# Shaping a nanobody against a DUF4426 protein

The target is a DUF4426 domain-containing protein, modelled with this sequence: MVAGFLTTAARAEQMVRYGDYQIHYIAFPSTFLQPEVAKALNIRRSKGIGVINVSVRKERPDGTTEPVSALVKGTATNQVEQQRVLDFQRVEERGGAYSLAQFLFTEGDPLRMDLEVWAEPGGRPFTVTFSTSLYPE

The binding site spans strands, neighboring helical segments and loops. The binder is a nanobody that starts as: EVQLQASGGGLVQPGGSLRLSCAASGITEDIYTVSWYRQAPGKQREVVATILPPDLALYQDSVEGRFTISRDMAKNTVYLQMNSLKPEDTAVYFCNAKLSGGGNHEYWGQGTQVTVSS

A model of the two together, with the target as the first chain:
């Protein structure tokens, strides 16, 4: 496996497209949040806690996008196939809705994230799979 | 070397608008958070807006609905659009960025003065 391309901390925001929908996602250590921000989001700042943020946007014909209130579910799987369910909470603010989950990690150990994203009620979920290795500092 | 340059401050009448810019240079890592802080004379520095990846914006209650934080990824620049300015918004505004790399990769820009006065 070519781990060299993916061995450093989580990189730029990732995006996958399904038709007119863009699913943006990123994972980062909770310690990268300012204390007041973490408190406002009910996120514990800890060297062993990461945050995954998912934002769904729909493209308009004019090339702009609009936010979509989506349901996100998923799991994090470690190298020994231990799987934990991600508990996403919706965070709504002006300009959109986001889905945030906290997860436990061991520094440098890869986690595989398997997400399902419902952009429309009753529709088929979009799948997003990625791996991340986090470094708290 | 990463540097943040804040600009866009000035003198404005109540009800007016200003747009602050925080331009980042020397970036070799992803930026995870950018925050705008302000400090009024005799007061503690306080966070007024924060943008998280991908584009989750959070605001202090007193500026909610009047201020908008946004990013231009192509320019590595974060903006704070300040509308309906009030005298109590008078302060020196600072941008702060925290990057994805290991260690304490936190950077502060120079302050830019915002004055709201008749």
């Amino acid at each position: 496996m070519v781990a060299g391309f993916l061995t450093t901390a989580a990189r730029a925001e990732q995006m996958v497209r399904y038709g007119d929908y863009q699913i943006h996602y990123i994972a980062f250590p909770s310690t990268f949040l300012q204390p007041e921000v973490a408190k406002a989001l009910n996120i514990r700042r800890s060297k062993g806690i990461g945050v995954i943020n998912v934002s769904v946007r729909k493209e308009r014909p004019d090339g702009t996008t609009e936010p979509v209130s989506a349901l996100v579910k998923g799991t994090a799987t470690n190298q020994v196939e231990q799987q934990r369910v991600l508990d996403f909470q919706r965070v709504e603010e002006r300009g959109g809705a986001y889905s945030l989950a906290q997860f436990l990690f061991t520094e440098g150990d890869p986690l595989r994230m398997d997400l399902e994203v419902w952009a429309e009620p009753g529709g088929r979920p979009f799948t997003v799979t990625f791996s991340t290795s986090l470094y708290p500092e | 070397e990463v540097q943040l340059q804040a600009s866009g401050g000035g003198l404005v009448q109540p009800g007016g608008s200003l747009r602050l810019s925080c331009a980042a240079s020397g970036i070799t890592e992803d930026i995870y958070t950018v925050s705008w802080y302000r400090q009024a004379p005799g007061k503690q520095r306080e966070v007024v807006a924060t943008i998280l990846p991908p584009d989750l914006a959070l605001y202090q209650d007193s500026v909610e609905g009047r201020f908008t934080i946004s990013r231009d990824m192509a320019k590595n620049t974060v903006y704070l659009q300040m509308n309906s300015l009030k005298p109590e918004d008078t302060a020196v505004y600072f941008c702060n960025a925290k990057l994805s790399g290991g260690g304490n990769h936190e950077y502060w820009g120079q302050g830019t003065q915002v004055t709201v006065s008749s």

Numbering runs sequentially along each chain, without an antibody scheme. The target's strands supply H24, I26, F28, N53 and Y98, its helical segments F32, V37 and L41, and its loops E13, Q34 and R94. All structures and outcomes here are computed predictions, plausible but untested by experiment.

## Design 1

Binder D30 lies against target R11 and A12, P53 touches target I26 and makes a backbone hydrogen bond to N53, and L99 grazes target F32. With D30I+P53I+L99V, is predicted binding tightened or loosened?

Seemingly neither, so the starting sequence remains the working design. The pose shifts: I30 meets target A9 and binder D55 forms a salt bridge with target R57, while hydrogen bonds to target Y98 and R94 disappear. Gains and losses may cancel.

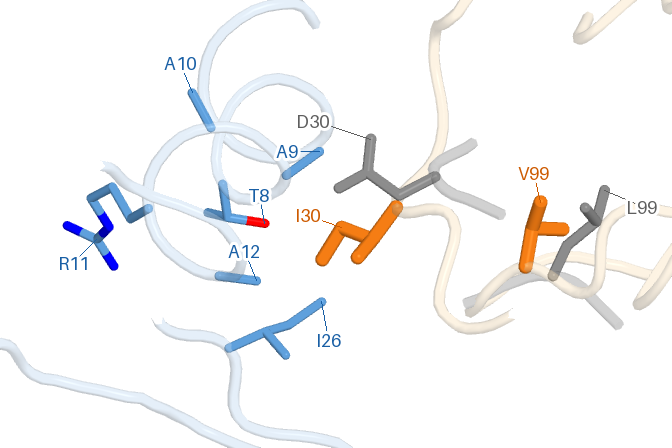
D30I and L99V near target A9, R11 and A12, with old side chains gray, new ones orange and target residues blue. Each close-up shows one of several predicted models, with close polar atoms joined by dashes; a bond that most other predictions lack is treated as absent in the text.

## Design 2

In the binder's CDR2, D55 hydrogen-bonds through its backbone to target Y98 and sits near target E13. Is the D55G variant predicted to bind more tightly than the working design?

Yes, and it becomes the working design. G55 keeps the backbone bond, although binder S35 loses its hydrogen bond to target Q34. Removing the side chain probably relieves repulsion from E13, and glycine may also fit this loop more easily.

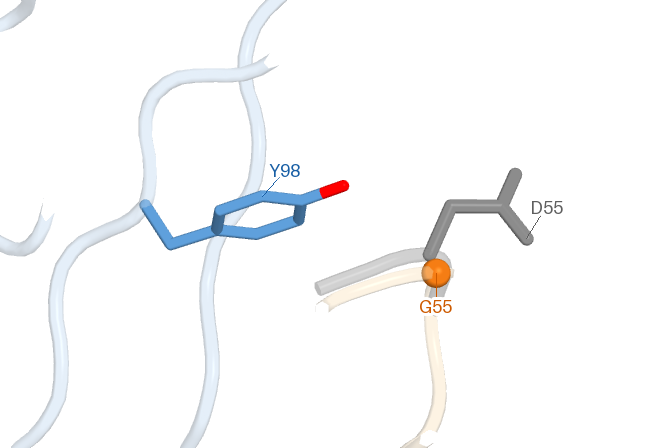
D55G beside target Y98.

## Design 3

Binder L52 brushes target L33, V37 and L41, and L58 rests on the latter two. Is modelled binding impaired by L52T+L58F?

Yes, severely, and both CDR2 leucines stay. No reliable pose emerges. Threonine may be too polar for this hydrophobic patch, or phenylalanine too bulky.

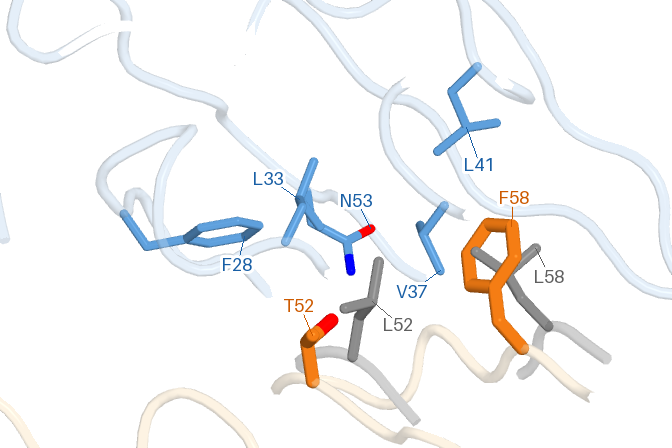
L52T and L58F near target L33, V37 and L41.

## Design 4

Binder I31 has no stable contact, G55 bonds to target Y98, and S100 touches target F32. True or false: I31H+G55K+S100A would boost predicted affinity.

False; computed affinity goes down, and the changes are dropped. Lysine might seem a good partner for target E13, but any attraction fails to carry this combination. The pose is too uncertain to show why.

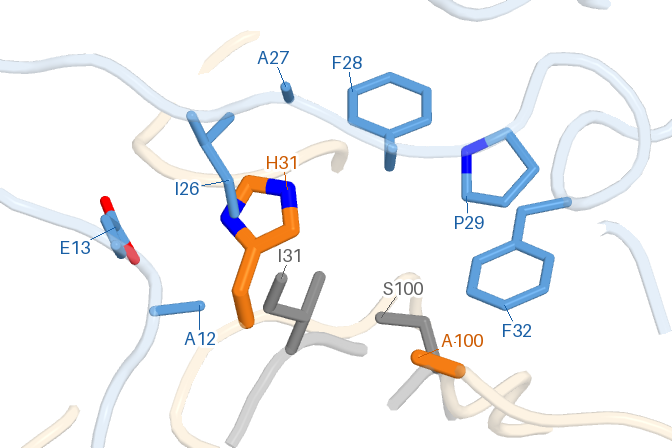
I31H and S100A, overlaid on the earlier pose, near target E13, I26 and F32.

## Design 5

Binder P53 contacts target E13, I26 and N53, while L56 nestles among target L41, V91, E93, Y98 and L100. Does P53F+L56G tighten or loosen modelled binding?

Neither, by the look of it, and the working design stands. The pose shifts, leaving F53 with only glancing contacts and G56 with a backbone hydrogen bond to target E93. Binder L52 now reaches target L41 and Y98, perhaps covering for the missing leucine.

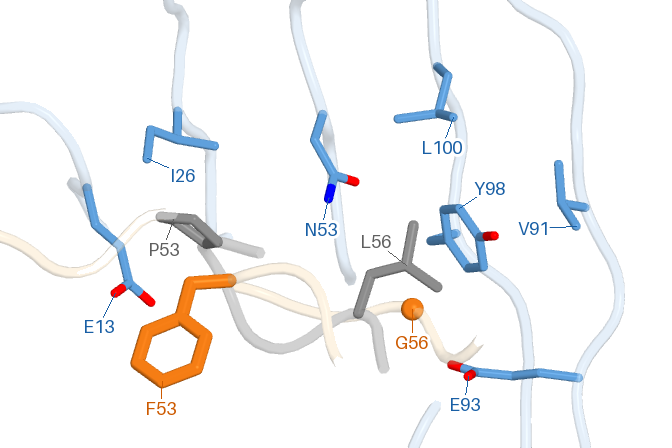
P53F and L56G with target I26, N53, E93 and Y98.

## Design 6

Binder T50 touches target V37, P54 sits against target E13, H24, N53 and Y98, and N104 meets target E137. Is T50L+P54Q+N104K expected to bind more tightly than the working design?

No; predicted binding is far weaker, and the design is set aside. It has no dependable pose. Replacing a compact, rigid proline with flexible glutamine could unsettle CDR2, though the other changes may contribute.

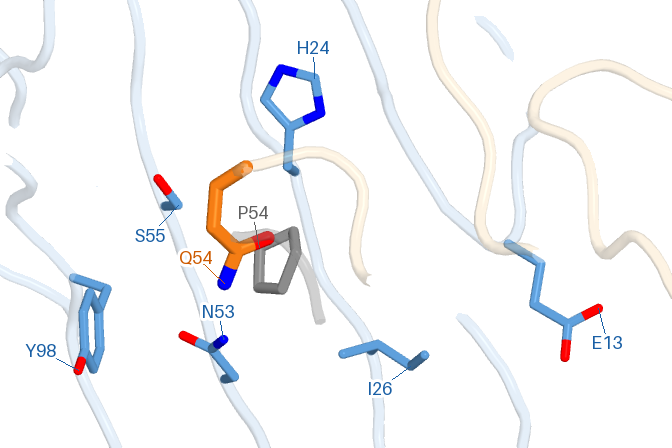
P54Q among target E13, H24, N53 and Y98.

## Design 7

Binder I27 makes no lasting contact. G55 and L56 both form backbone hydrogen bonds to target Y98, and L56 covers the hydrophobic patch beside it. Is predicted binding impaired by I27L+G55V+L56F?

Yes, greatly, so none is kept. The binder's placement is uncertain, but a branched valine next to a large aromatic ring could crowd CDR2 against the target's strands.

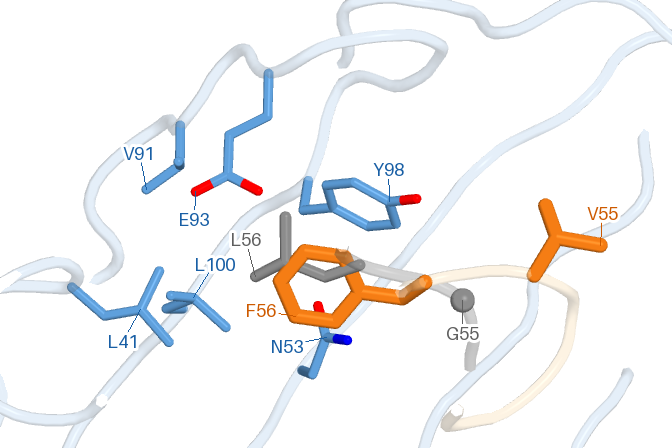
G55V and L56F near target L41, Y98 and L100.

## Design 8

In the binder's CDR1, Y32 now only skims target R11. True or false: Y32A would raise predicted affinity.

True, it goes up, and A32 joins the working design. The alanine settles against target F32. Its methyl group probably fits where the large tyrosine ring is hard to accommodate.

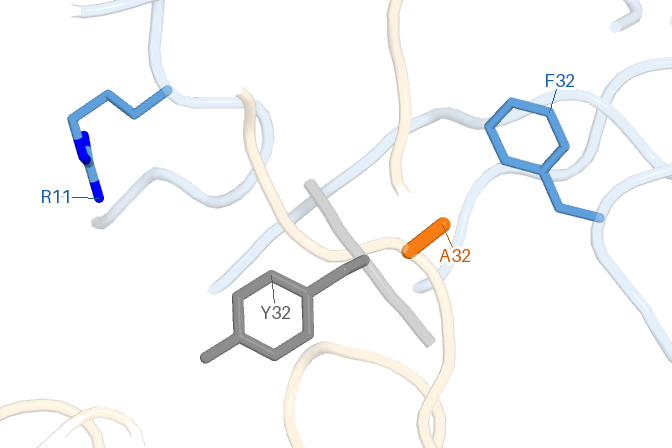
Y32A with target R11 and F32.

## Design 9

Binder A32 touches target F32, and P54 still lies against target E13, H24, N53 and Y98. With A32G+P54A, is computed binding tightened or loosened?

Loosened considerably, so the working design is unchanged. No trustworthy pose results. Both changes remove nonpolar surface and free the backbone, which may make the bound shape harder to hold.

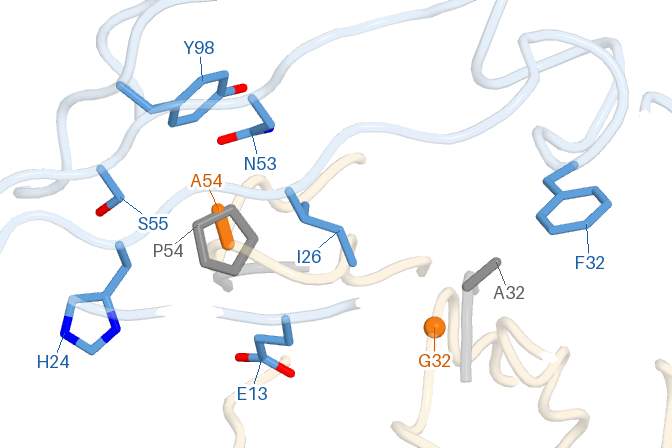
A32G and P54A near target H24, F32, N53 and Y98.

## Design 10

Binder S35 again hydrogen-bonds to target Q34, while L56 contacts target L41, V91, Y98 and L100. Is S35G+L56V predicted to bind more tightly than the working design?

No; modelled binding is much weaker, and neither change is carried forward. The pose is unresolved. Design 5 tolerates glycine at 56, so shortening alone is an unconvincing explanation; valine's branching near the backbone or the loss of serine may matter more.

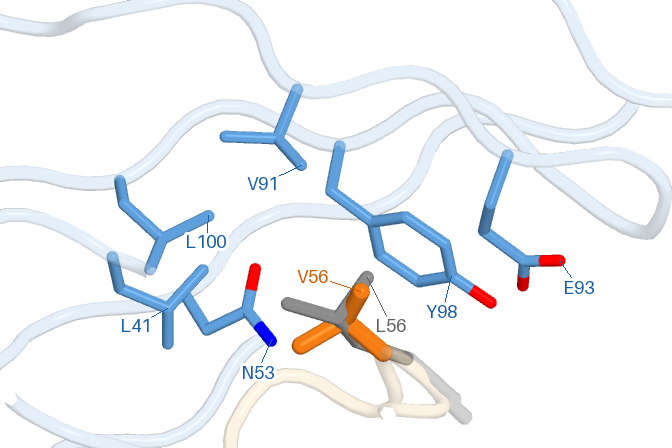
L56V, overlaid on the earlier pose, near target L41, V91, Y98 and L100.

## Design 11

Binder P54 holds its ring against target E13, H24, N53 and Y98. Is predicted binding impaired by P54T alone?

Yes, sharply, and proline stays. Although no convincing pose is found, this single change ties the loss to position 54. Threonine probably reproduces neither the ring's fit nor its restraint on the backbone.

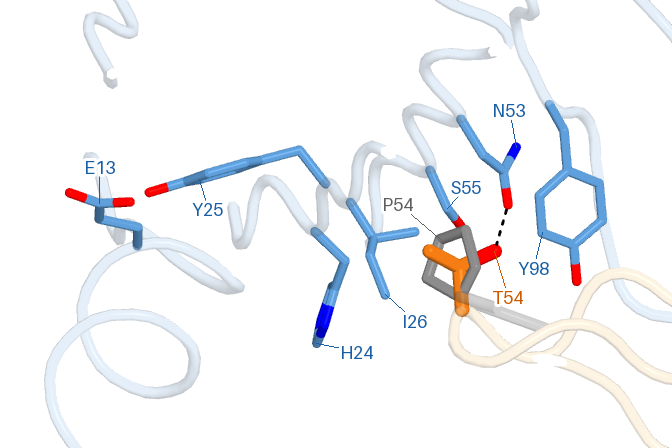
P54T among target E13, H24, N53 and Y98.

## Design 12

Binder A32 rests on target F32, and the G55 backbone bonds to target Y98. True or false: A32P+G55H would boost modelled affinity.

False; it falls steeply, and both changes are discarded. Without a reliable pose the cause is conjecture: proline may distort CDR1, or histidine may crowd a position suited to glycine.

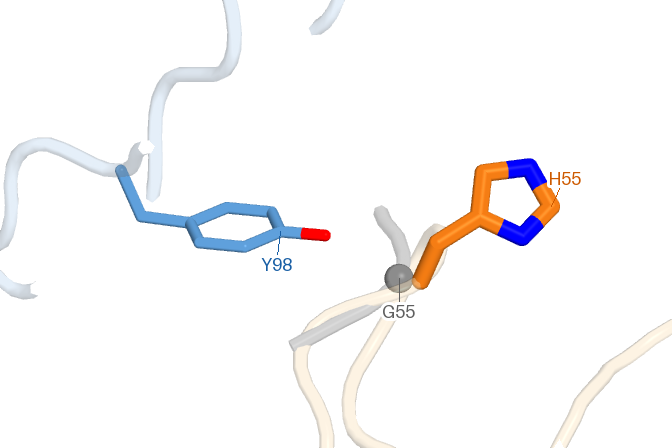
G55H, overlaid on the earlier pose, beside target Y98.

## Design 13

In the binder's CDR3, L99 and S100 both graze target F32, and S100 also brushes target A12. Does L99F+S100I tighten or loosen predicted binding?

It appears to tighten it, giving a new working design. I100 lies against target I26, F28 and F32, while F99 still makes little contact. Isoleucine covering this hydrophobic patch is a plausible reason, but neither change is tested alone.

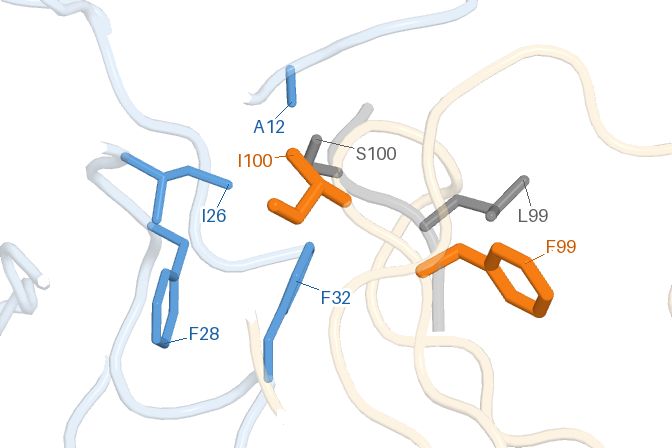
L99F and S100I with target A12, I26, F28 and F32.

## Design 14

Binder D30 touches target A12 and bonds to the backbone of target E13. Binder K98 bonds to the backbone of target T31 and rests on F32 near positively charged R45. Binder G102 has no regular partner. Is D30T+K98R+G102R expected to bind more tightly than the working design?

Yes, predicted binding is tighter, and all three are kept. T30 and R102 make no steady contact, and R98 remains on target F32, close to R45. Elsewhere, binder T33 and S35 gain contacts with target Q34, and L52 with target L33, while L56 leaves target L41. The changed residues' own contacts do not explain the gain.

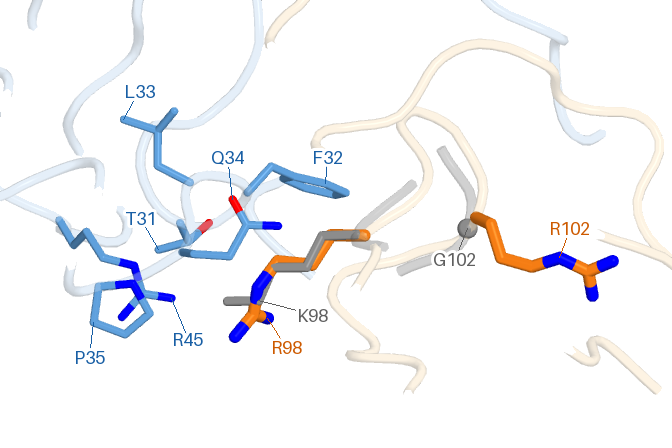
K98R and G102R near target T31, F32, Q34 and R45.

## Design 15

Binder P54 now contacts target H24, N53 and Y98. Is computed binding impaired by P54S?

Yes, heavily, so proline is retained. The variant finds no well-defined pose. Since even small serine does poorly, the likely problem is the missing ring rather than excess bulk.

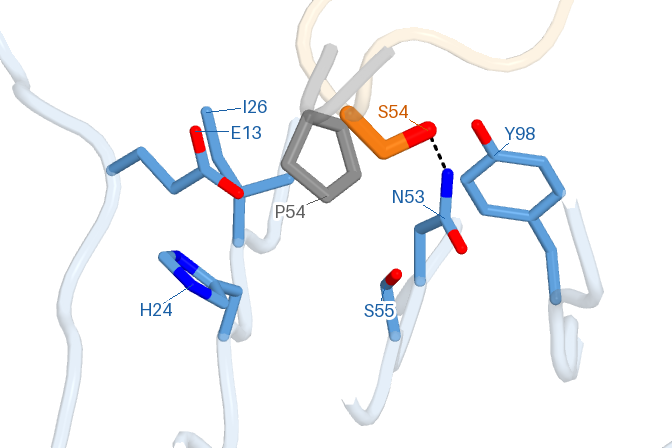
P54S among target H24, N53 and Y98.

## Design 16

Binder E29 has no persistent contact, and Y59 just reaches target R94. True or false: E29G+Y59E would boost predicted affinity.

True, it rises, and both changes enter the working design. E59 forms a salt bridge with target R94, and G29 skims target A10 and R11. As the pose shifts, binder I31 loses contacts, T30 meets target I26, and A32 gains target F28 and F32. Charge pairing and a reseated CDR1 may both help.

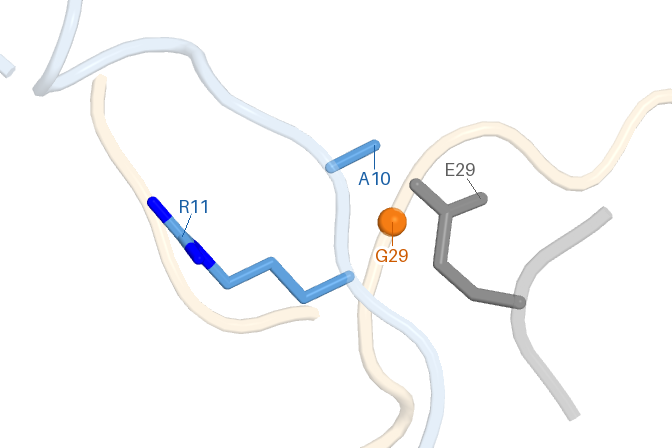
E29G near target A10 and R11, with the old binder overlaid on the new pose.

## What this target wants

The best design is design 16, which carries E29G+D30T+Y32A+D55G+Y59E+K98R+L99F+S100I+G102R and is predicted to bind far better than the start: EVQLQASGGGLVQPGGSLRLSCAASGITGTIATVSWYRQAPGKQREVVATILPPGLALEQDSVEGRFTISRDMAKNTVYLQMNSLKPEDTAVYFCNARFIGRGNHEYWGQGTQVTVSS

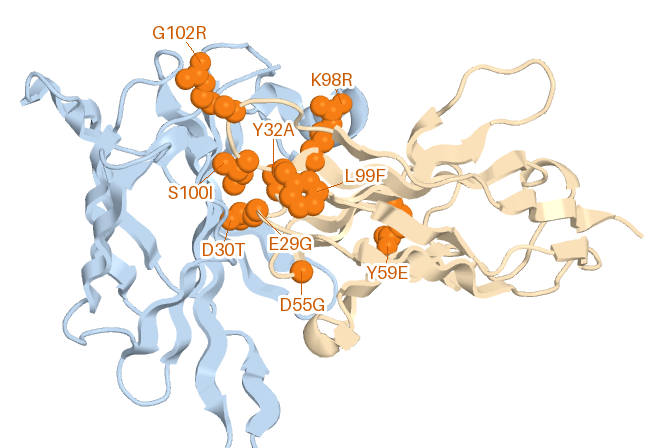
The final complex, with the target pale blue, the binder pale orange and side chains that differ from the start as orange spheres.

The predictions favor a compact CDR2 against the target's strands: proline at binder position 54 on target H24 and Y98, and glycine at 55, whose backbone bonds to Y98. Leucines at 52, 56 and 58 cover the hydrophobic surface around target L33, L41 and Y98.

At the target's I26, F28 and F32 patch, they favor a small alanine at binder position 32 and a hydrophobic isoleucine at 100, tested together with F99. Around the edge, binder S35, Y37 and T50 hydrogen-bond to target Q34, and binder E59, R71 and R98 pair with target R94, E13 and E137, respectively.

The predictions argue most clearly against replacing binder P54, and also against an acidic side chain at 55. Larger residues at 55, valine or phenylalanine at 56, and glycine or proline at 32 deserve caution too, though each appears only alongside other changes.